Side-chain substitutions in a minibinder for ribonuclease VapC

The target was VapC, a bacterial ribonuclease best known as the toxin in a family of toxin-antitoxin systems. The binding site was a surface of helices and adjoining loops, with nonpolar side chains set among charged ones.

The target sequence was MYVLDTNAVSALMKGTTAVVERLVTTTPADVAVPQPVLAEIAFGIERLPRSKRRAALQSRFDLISAELPRAEWTDVVSQTFGRIKATLERRGTRIEDFDAAIAAHALALDATLVTANVDHMIRVPGLRVEDWS

The starting design, a 93-residue minibinder with three helices, was GRRDAIRRGIKEALAGSGLSPTEVEVIVRIAQLRSFQRMLKEIFVFNAEDDIDNALDESDEDESKEIIKDLKRQLKRLDEVVDRRAKKVARLV

All structures and binding effects described here were computed, and none was measured.

At the start, the binder's second helix lay across the target's Met13, Val20, Leu23, Val24, Leu63 and Ile64, and made polar contacts with its Arg60 and Glu67. The first helix met the target from Ala66 to Pro69, and the third from Glu21 to Thr27. Each variant was built on the running best, initially the starting design, and compared with it.

The first variant had leucine in place of the binder's Phe36, and the bottom line was greatly improved predicted binding. In the second helix, phenylalanine had rested against the target's Leu23 and Val24. Leucine kept both contacts and added a backbone hydrogen bond to the target's Glu67. A smaller, still nonpolar side chain may have let the helix settle more comfortably. This variant became the running best.

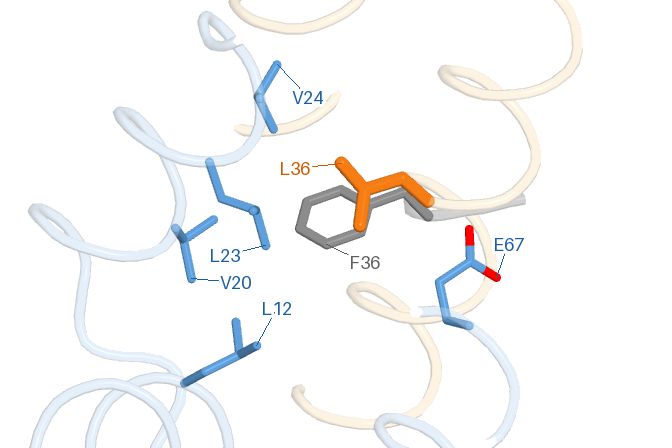
Leucine (orange) in place of the binder's Phe36 (gray), with target residues including Leu23, Val24 and Glu67 in blue. Throughout, dashed lines are the polar contacts of just the one model drawn; the text counts only contacts that most of the models share.

For histidine in place of the binder's Leu36, the predicted outcome was a loss of affinity. Histidine still touched the target's Leu23 and gained a further hydrogen bond to Glu67, but it lost Val24. The extra bond apparently did not make up for putting a polar ring on a nonpolar patch. Leucine stayed.

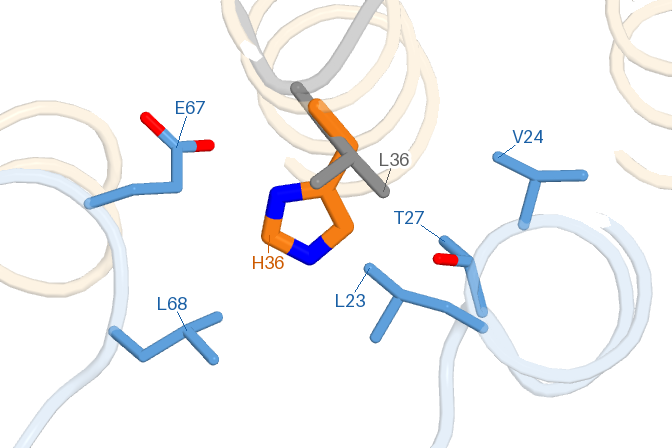
Histidine in place of the binder's Leu36, beside the target's Leu23, Val24 and Glu67.

Given serine in place of Gly1, leucine in place of Arg3 and glutamate in place of Asp50, the binder was expected to bind the target better. Serine touched the target's Leu68, where glycine had made no lasting contact. Leucine, in the first helix, stayed against the target's Pro28 and Pro69, trading arginine's hydrogen bond to the Pro28 backbone for packing and a backbone hydrogen bond with Glu67. Glutamate, in the second helix, preserved the salt bridge to the target's Arg60. This comparison could not divide the credit, and all three substitutions were carried forward.

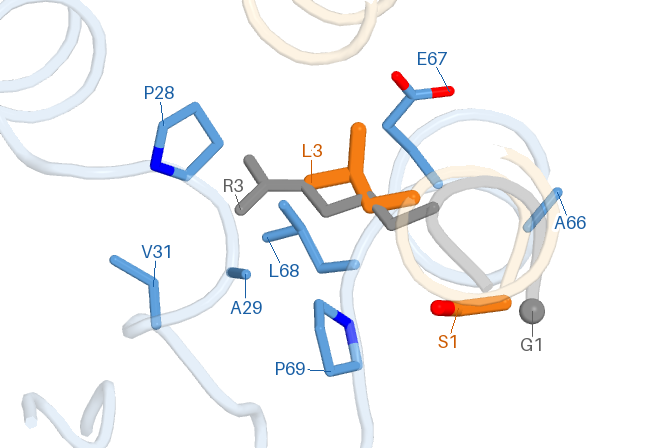
Leucine in place of the binder's Arg3 and serine in place of Gly1, near the target's Pro28, Glu67, Leu68 and Pro69.

With lysine in place of the binder's Leu36, tyrosine in place of Met39 and histidine in place of Glu42, the complex was predicted to be far less tight than that of the running best. Lysine gave up packing against the target's Leu23 and Val24, instead touching Pro28 and hydrogen bonding to the backbone of Leu23 and Thr26. Tyrosine kept the target's Glu67 but lost methionine's contacts with Leu63 and Ile64, while histidine touched Leu63 as glutamate had. The binder's N-terminal end lost contacts too. Poorer nonpolar packing along the second helix was a plausible cause, though no single substitution could be blamed. None was kept.

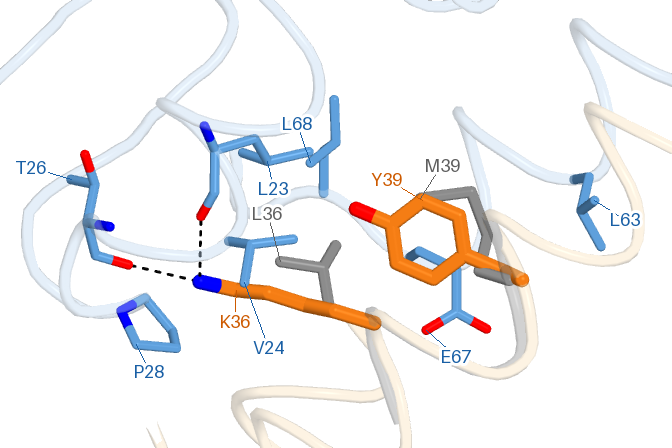
Lysine in place of the binder's Leu36 and tyrosine in place of Met39, with the target's Leu23, Val24, Thr26, Leu63 and Glu67.

The bottom line on histidine in place of the binder's Arg85 was essentially unaffected predicted binding. From the third helix, arginine had leaned on the target's Thr25 and hydrogen bonded to its backbone. Histidine kept only the packing, which suggested that the bond contributed little. The running best stood.

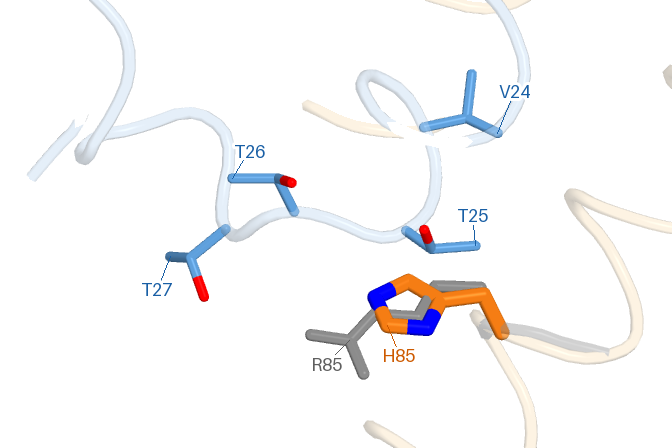
Histidine in place of the binder's Arg85, alongside the target's Val24, Thr25, Thr26 and Thr27.

For glutamate in place of the same Arg85, the prediction was little or no change in affinity. Glutamate also touched the target's Thr25 without the hydrogen bond. Even reversing the charge seemed tolerable beside this uncharged stretch of the target. Arginine was retained.

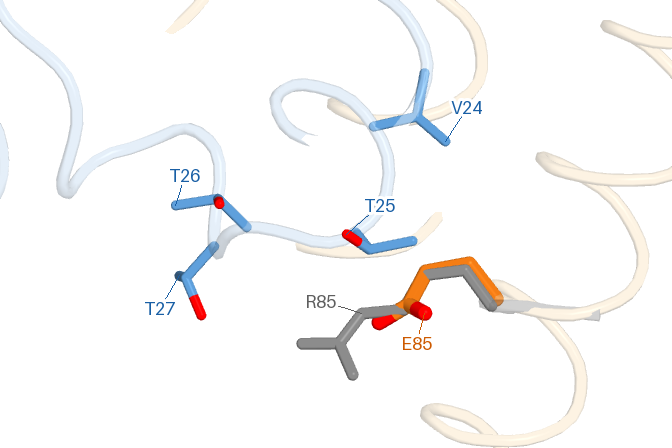
Glutamate in place of the binder's Arg85, alongside the target's Val24, Thr25, Thr26 and Thr27.

With glutamate in place of Arg29, the binder was predicted to hold the target better. Arginine had touched the target's Thr27 from the second helix, and glutamate reached Pro28 as well. Elsewhere, the binder's Arg77 and Leu78 gained packing against the target's Glu21 and Val24 respectively, although its Leu3 left Pro28 and its Arg85 lost the bond to Thr25. Glutamate formed no salt bridge with the target, so the benefit may have come from a small shift in how the helices sat. This variant became the running best.

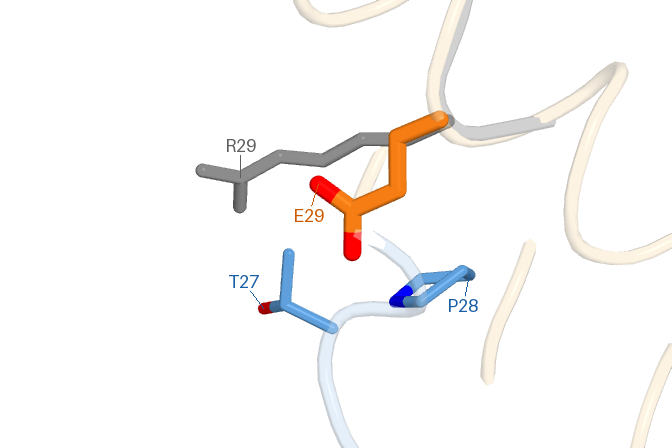
Glutamate in place of the binder's Arg29, next to the target's Thr27 and Pro28.

The variant with glutamine in place of Leu33, tryptophan in place of Ile43 and tyrosine in place of Glu50 formed a far weaker modelled complex than the running best. All three sat in the second helix. Glutamine kept the target's Pro28 but lost Val24. Tryptophan retained isoleucine's contacts with the target's Met13 and Ile64, reached Leu12 and Arg60, and hydrogen bonded to the Met13 backbone. Tyrosine exchanged the salt bridge with the target's Arg60 for packing against Lys52, Arg53 and Ala56. Nearby, the binder's Phe44, Phe46 and Asn47 each lost a contact. Crowding, the missing charge pair or reduced nonpolar cover could each have contributed, and the variant was set aside.

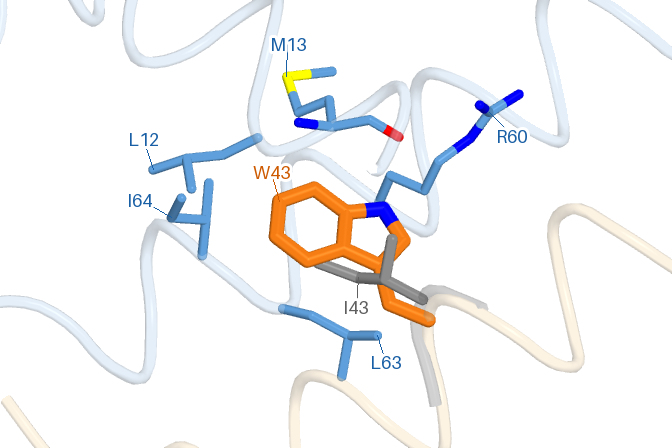
Tryptophan in place of the binder's Ile43, among the target's Leu12, Met13, Arg60, Leu63 and Ile64.

Tyrosine in place of the binder's Gln32 came down to poorer predicted binding. Both side chains met the target's Pro28 from the second helix, but with tyrosine the binder's Leu36 no longer touched that proline, and its Arg77 and Leu78 lost their packing against the target. The bulky ring may have nudged the binder out of position. Glutamine stayed.

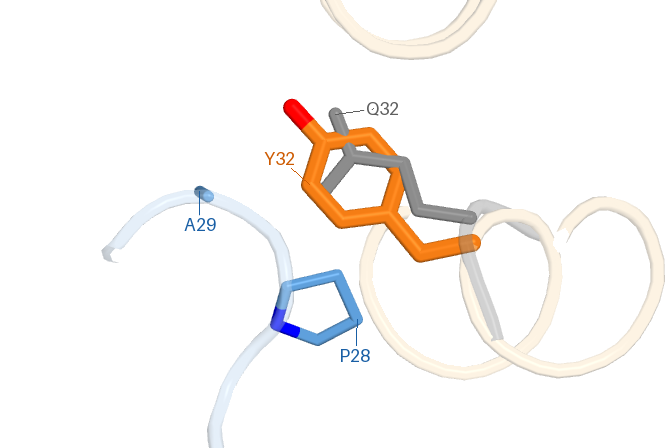
Tyrosine in place of the binder's Gln32, near the target's Pro28 and Ala29.

For alanine in place of the binder's Arg2, the computed outcome was about the same affinity. This first-helix position lost its salt bridge to the target's Glu67, yet still touched that residue and kept its backbone hydrogen bonds with Ala66 and Glu67. Salt bridges exposed to water often contribute little, which may have been true here. The substitution was not adopted.

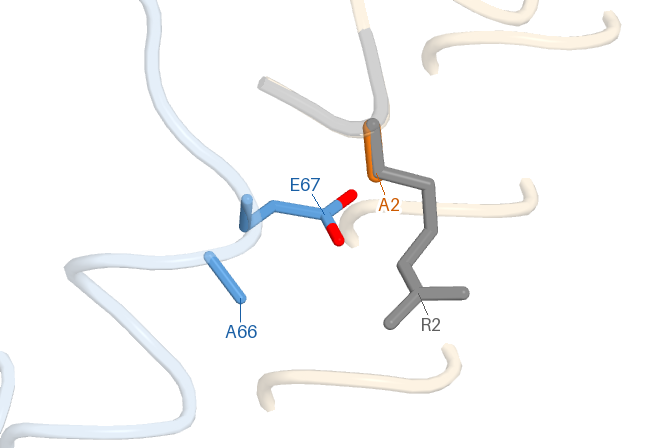
Alanine in place of the binder's Arg2, beside the target's Ala66 and Glu67.

Given arginine in place of Glu63, the binder was expected to bind much as before. Neither side chain made a lasting contact with the target from this spot in the third helix, so the reversed charge presumably had little to act on. The running best was unchanged.

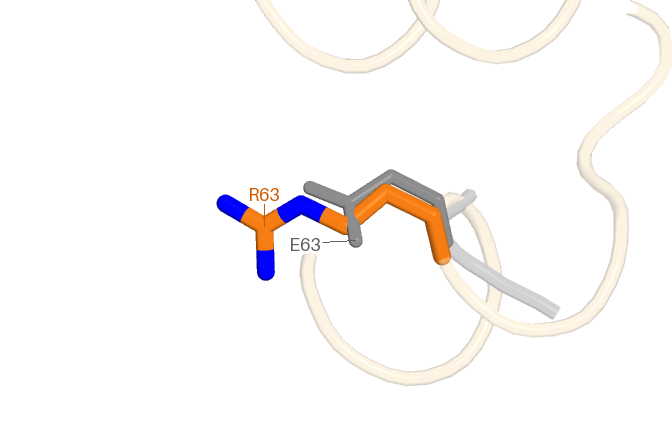
Arginine in place of the binder's Glu63, with no target residue close enough to be drawn.

With aspartate in place of the binder's Glu61, the complex was predicted to be about as tight as that of the running best. The substitution shortened a third-helix side chain while preserving its charge, and neither version engaged the target. Glutamate remained.

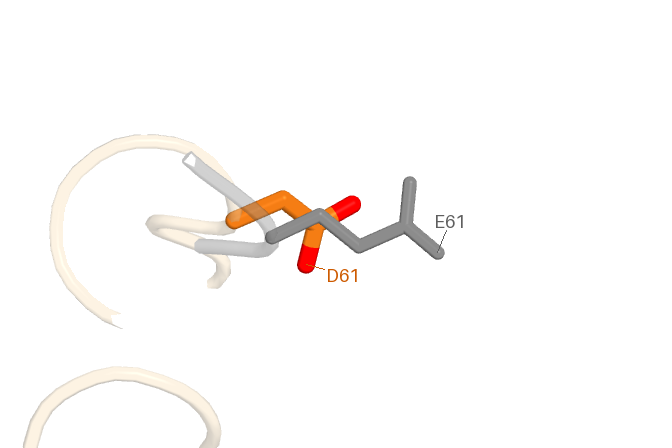
Aspartate in place of the binder's Glu61, with no target residue near enough to appear.

The bottom line on arginine in place of the binder's Leu3, a return to the starting residue, was poorer predicted binding. Arginine kept the backbone hydrogen bond with the target's Glu67 and the contact with Pro69, but leaned on Leu68 instead of Glu67. The binder's Gln32 and Leu36 also lost touch with the target's Pro28. This variant isolated one member of the earlier triple substitution and supported a role for leucine, perhaps because it suited the nonpolar proline surface better than a long, charged side chain. Leucine was kept.

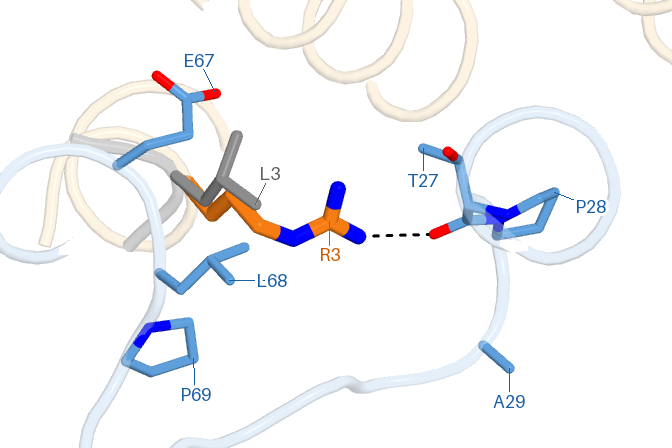
Arginine in place of the binder's Leu3, with the target's Pro28, Glu67, Leu68 and Pro69.

For valine in place of the binder's Ser64, the predicted outcome was no appreciable change in affinity. A small polar side chain in the third helix became a branched nonpolar one, but neither had a steady partner on the target. Serine stayed.

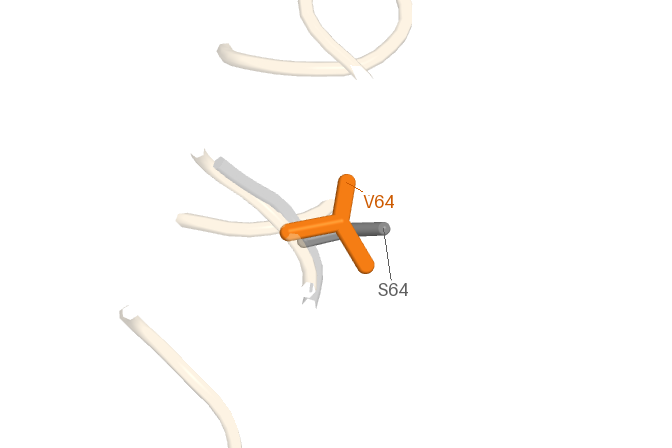
Valine in place of the binder's Ser64, too far from the target for any of its residues to be shown.

Given glutamate in place of Arg7, phenylalanine in place of Leu33 and glycine in place of Phe44, the binder was expected to bind far worse. In the first helix, arginine had only grazed the target's Ala29, and glutamate made no lasting contact. Phenylalanine kept leucine's contacts with the target's Val24 and Pro28 and added Thr26, while the binder's Leu36 lost the target's Leu23. Glycine removed the ring that had covered the target's Gly15 and Val20, and it also tends to destabilize helices. That made it a reasonable suspect, but its effect was not separated from the others. All three were dropped.

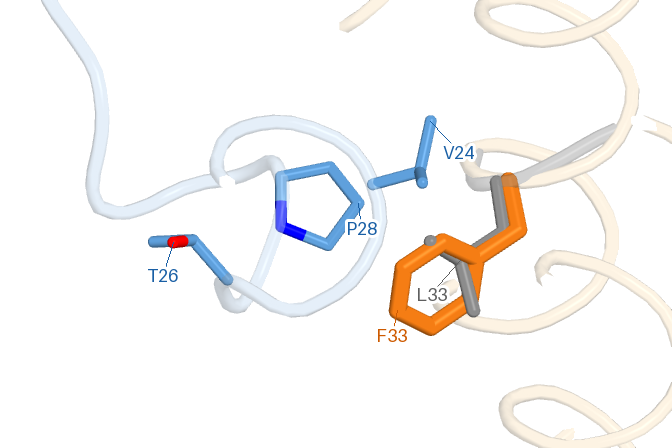
Phenylalanine in place of the binder's Leu33, against the target's Val24, Thr26 and Pro28.

With methionine in place of the binder's Arg2, the modelled complex held together about as tightly as that of the running best. Methionine kept the packing against the target's Glu67 and the backbone hydrogen bond with Ala66, but lost both the salt bridge and the backbone bond to Glu67. As with alanine, the positive charge appeared dispensable. Arginine remained.

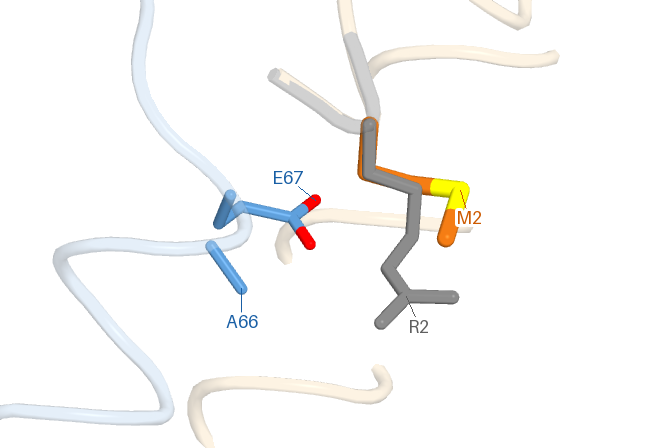
Methionine in place of the binder's Arg2, beside the target's Ala66 and Glu67.

The best design overall was the variant that introduced Glu29, which also carried Ser1, Leu3, Leu36 and Glu50. It was predicted to bind far better than the starting design, and its interface was modelled with confidence.

Its sequence was SRLDAIRRGIKEALAGSGLSPTEVEVIVEIAQLRSLQRMLKEIFVFNAEEDIDNALDESDEDESKEIIKDLKRQLKRLDEVVDRRAKKVARLV

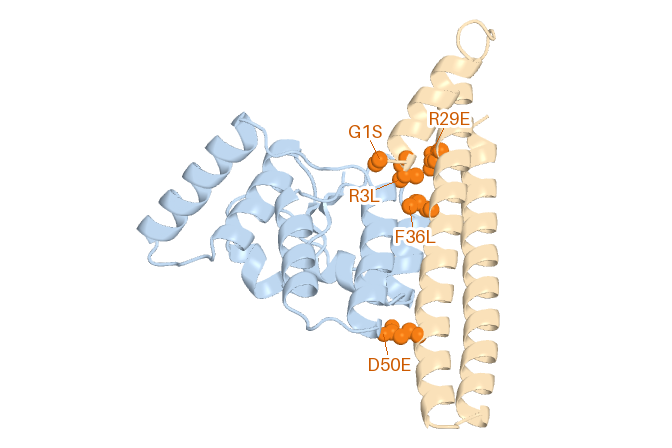
The whole final complex, with the target in pale blue, the binder in pale orange and the side chains that differ from the start as orange spheres.

For this target, the predictions favored a binder that laid a nonpolar helix face across the site. They preferred compact leucine at binder position 36, beside the target's Leu23, to phenylalanine or histidine. They also preferred leucine to arginine at position 3, glutamate to arginine at 29 and glutamine to tyrosine at 32, around the target's Pro28 and Pro69. The binder's Leu33, Met39, Leu40, Ile43, Phe44 and Phe46 completed the nonpolar face, with Leu78, Val81 and Val82 covering the target's Val24. Polar contacts joined the binder's Ser35 and N-terminal backbone to the target's Glu67, its Asn47 and Glu50 to Arg60, and its Arg77 to Glu21. The case for these supporting residues rested on modelled contacts and, for some, combined substitutions.

Binder positions 2 and 85 tolerated quite different side chains, and the substitutions at 61, 63 and 64 made little predicted difference. The predictions argued against the rings tried at 32 and 36, and most strongly against combinations that replaced the second helix's nonpolar side chains with polar ones, bulkier ones or glycine, even when those variants made new contacts.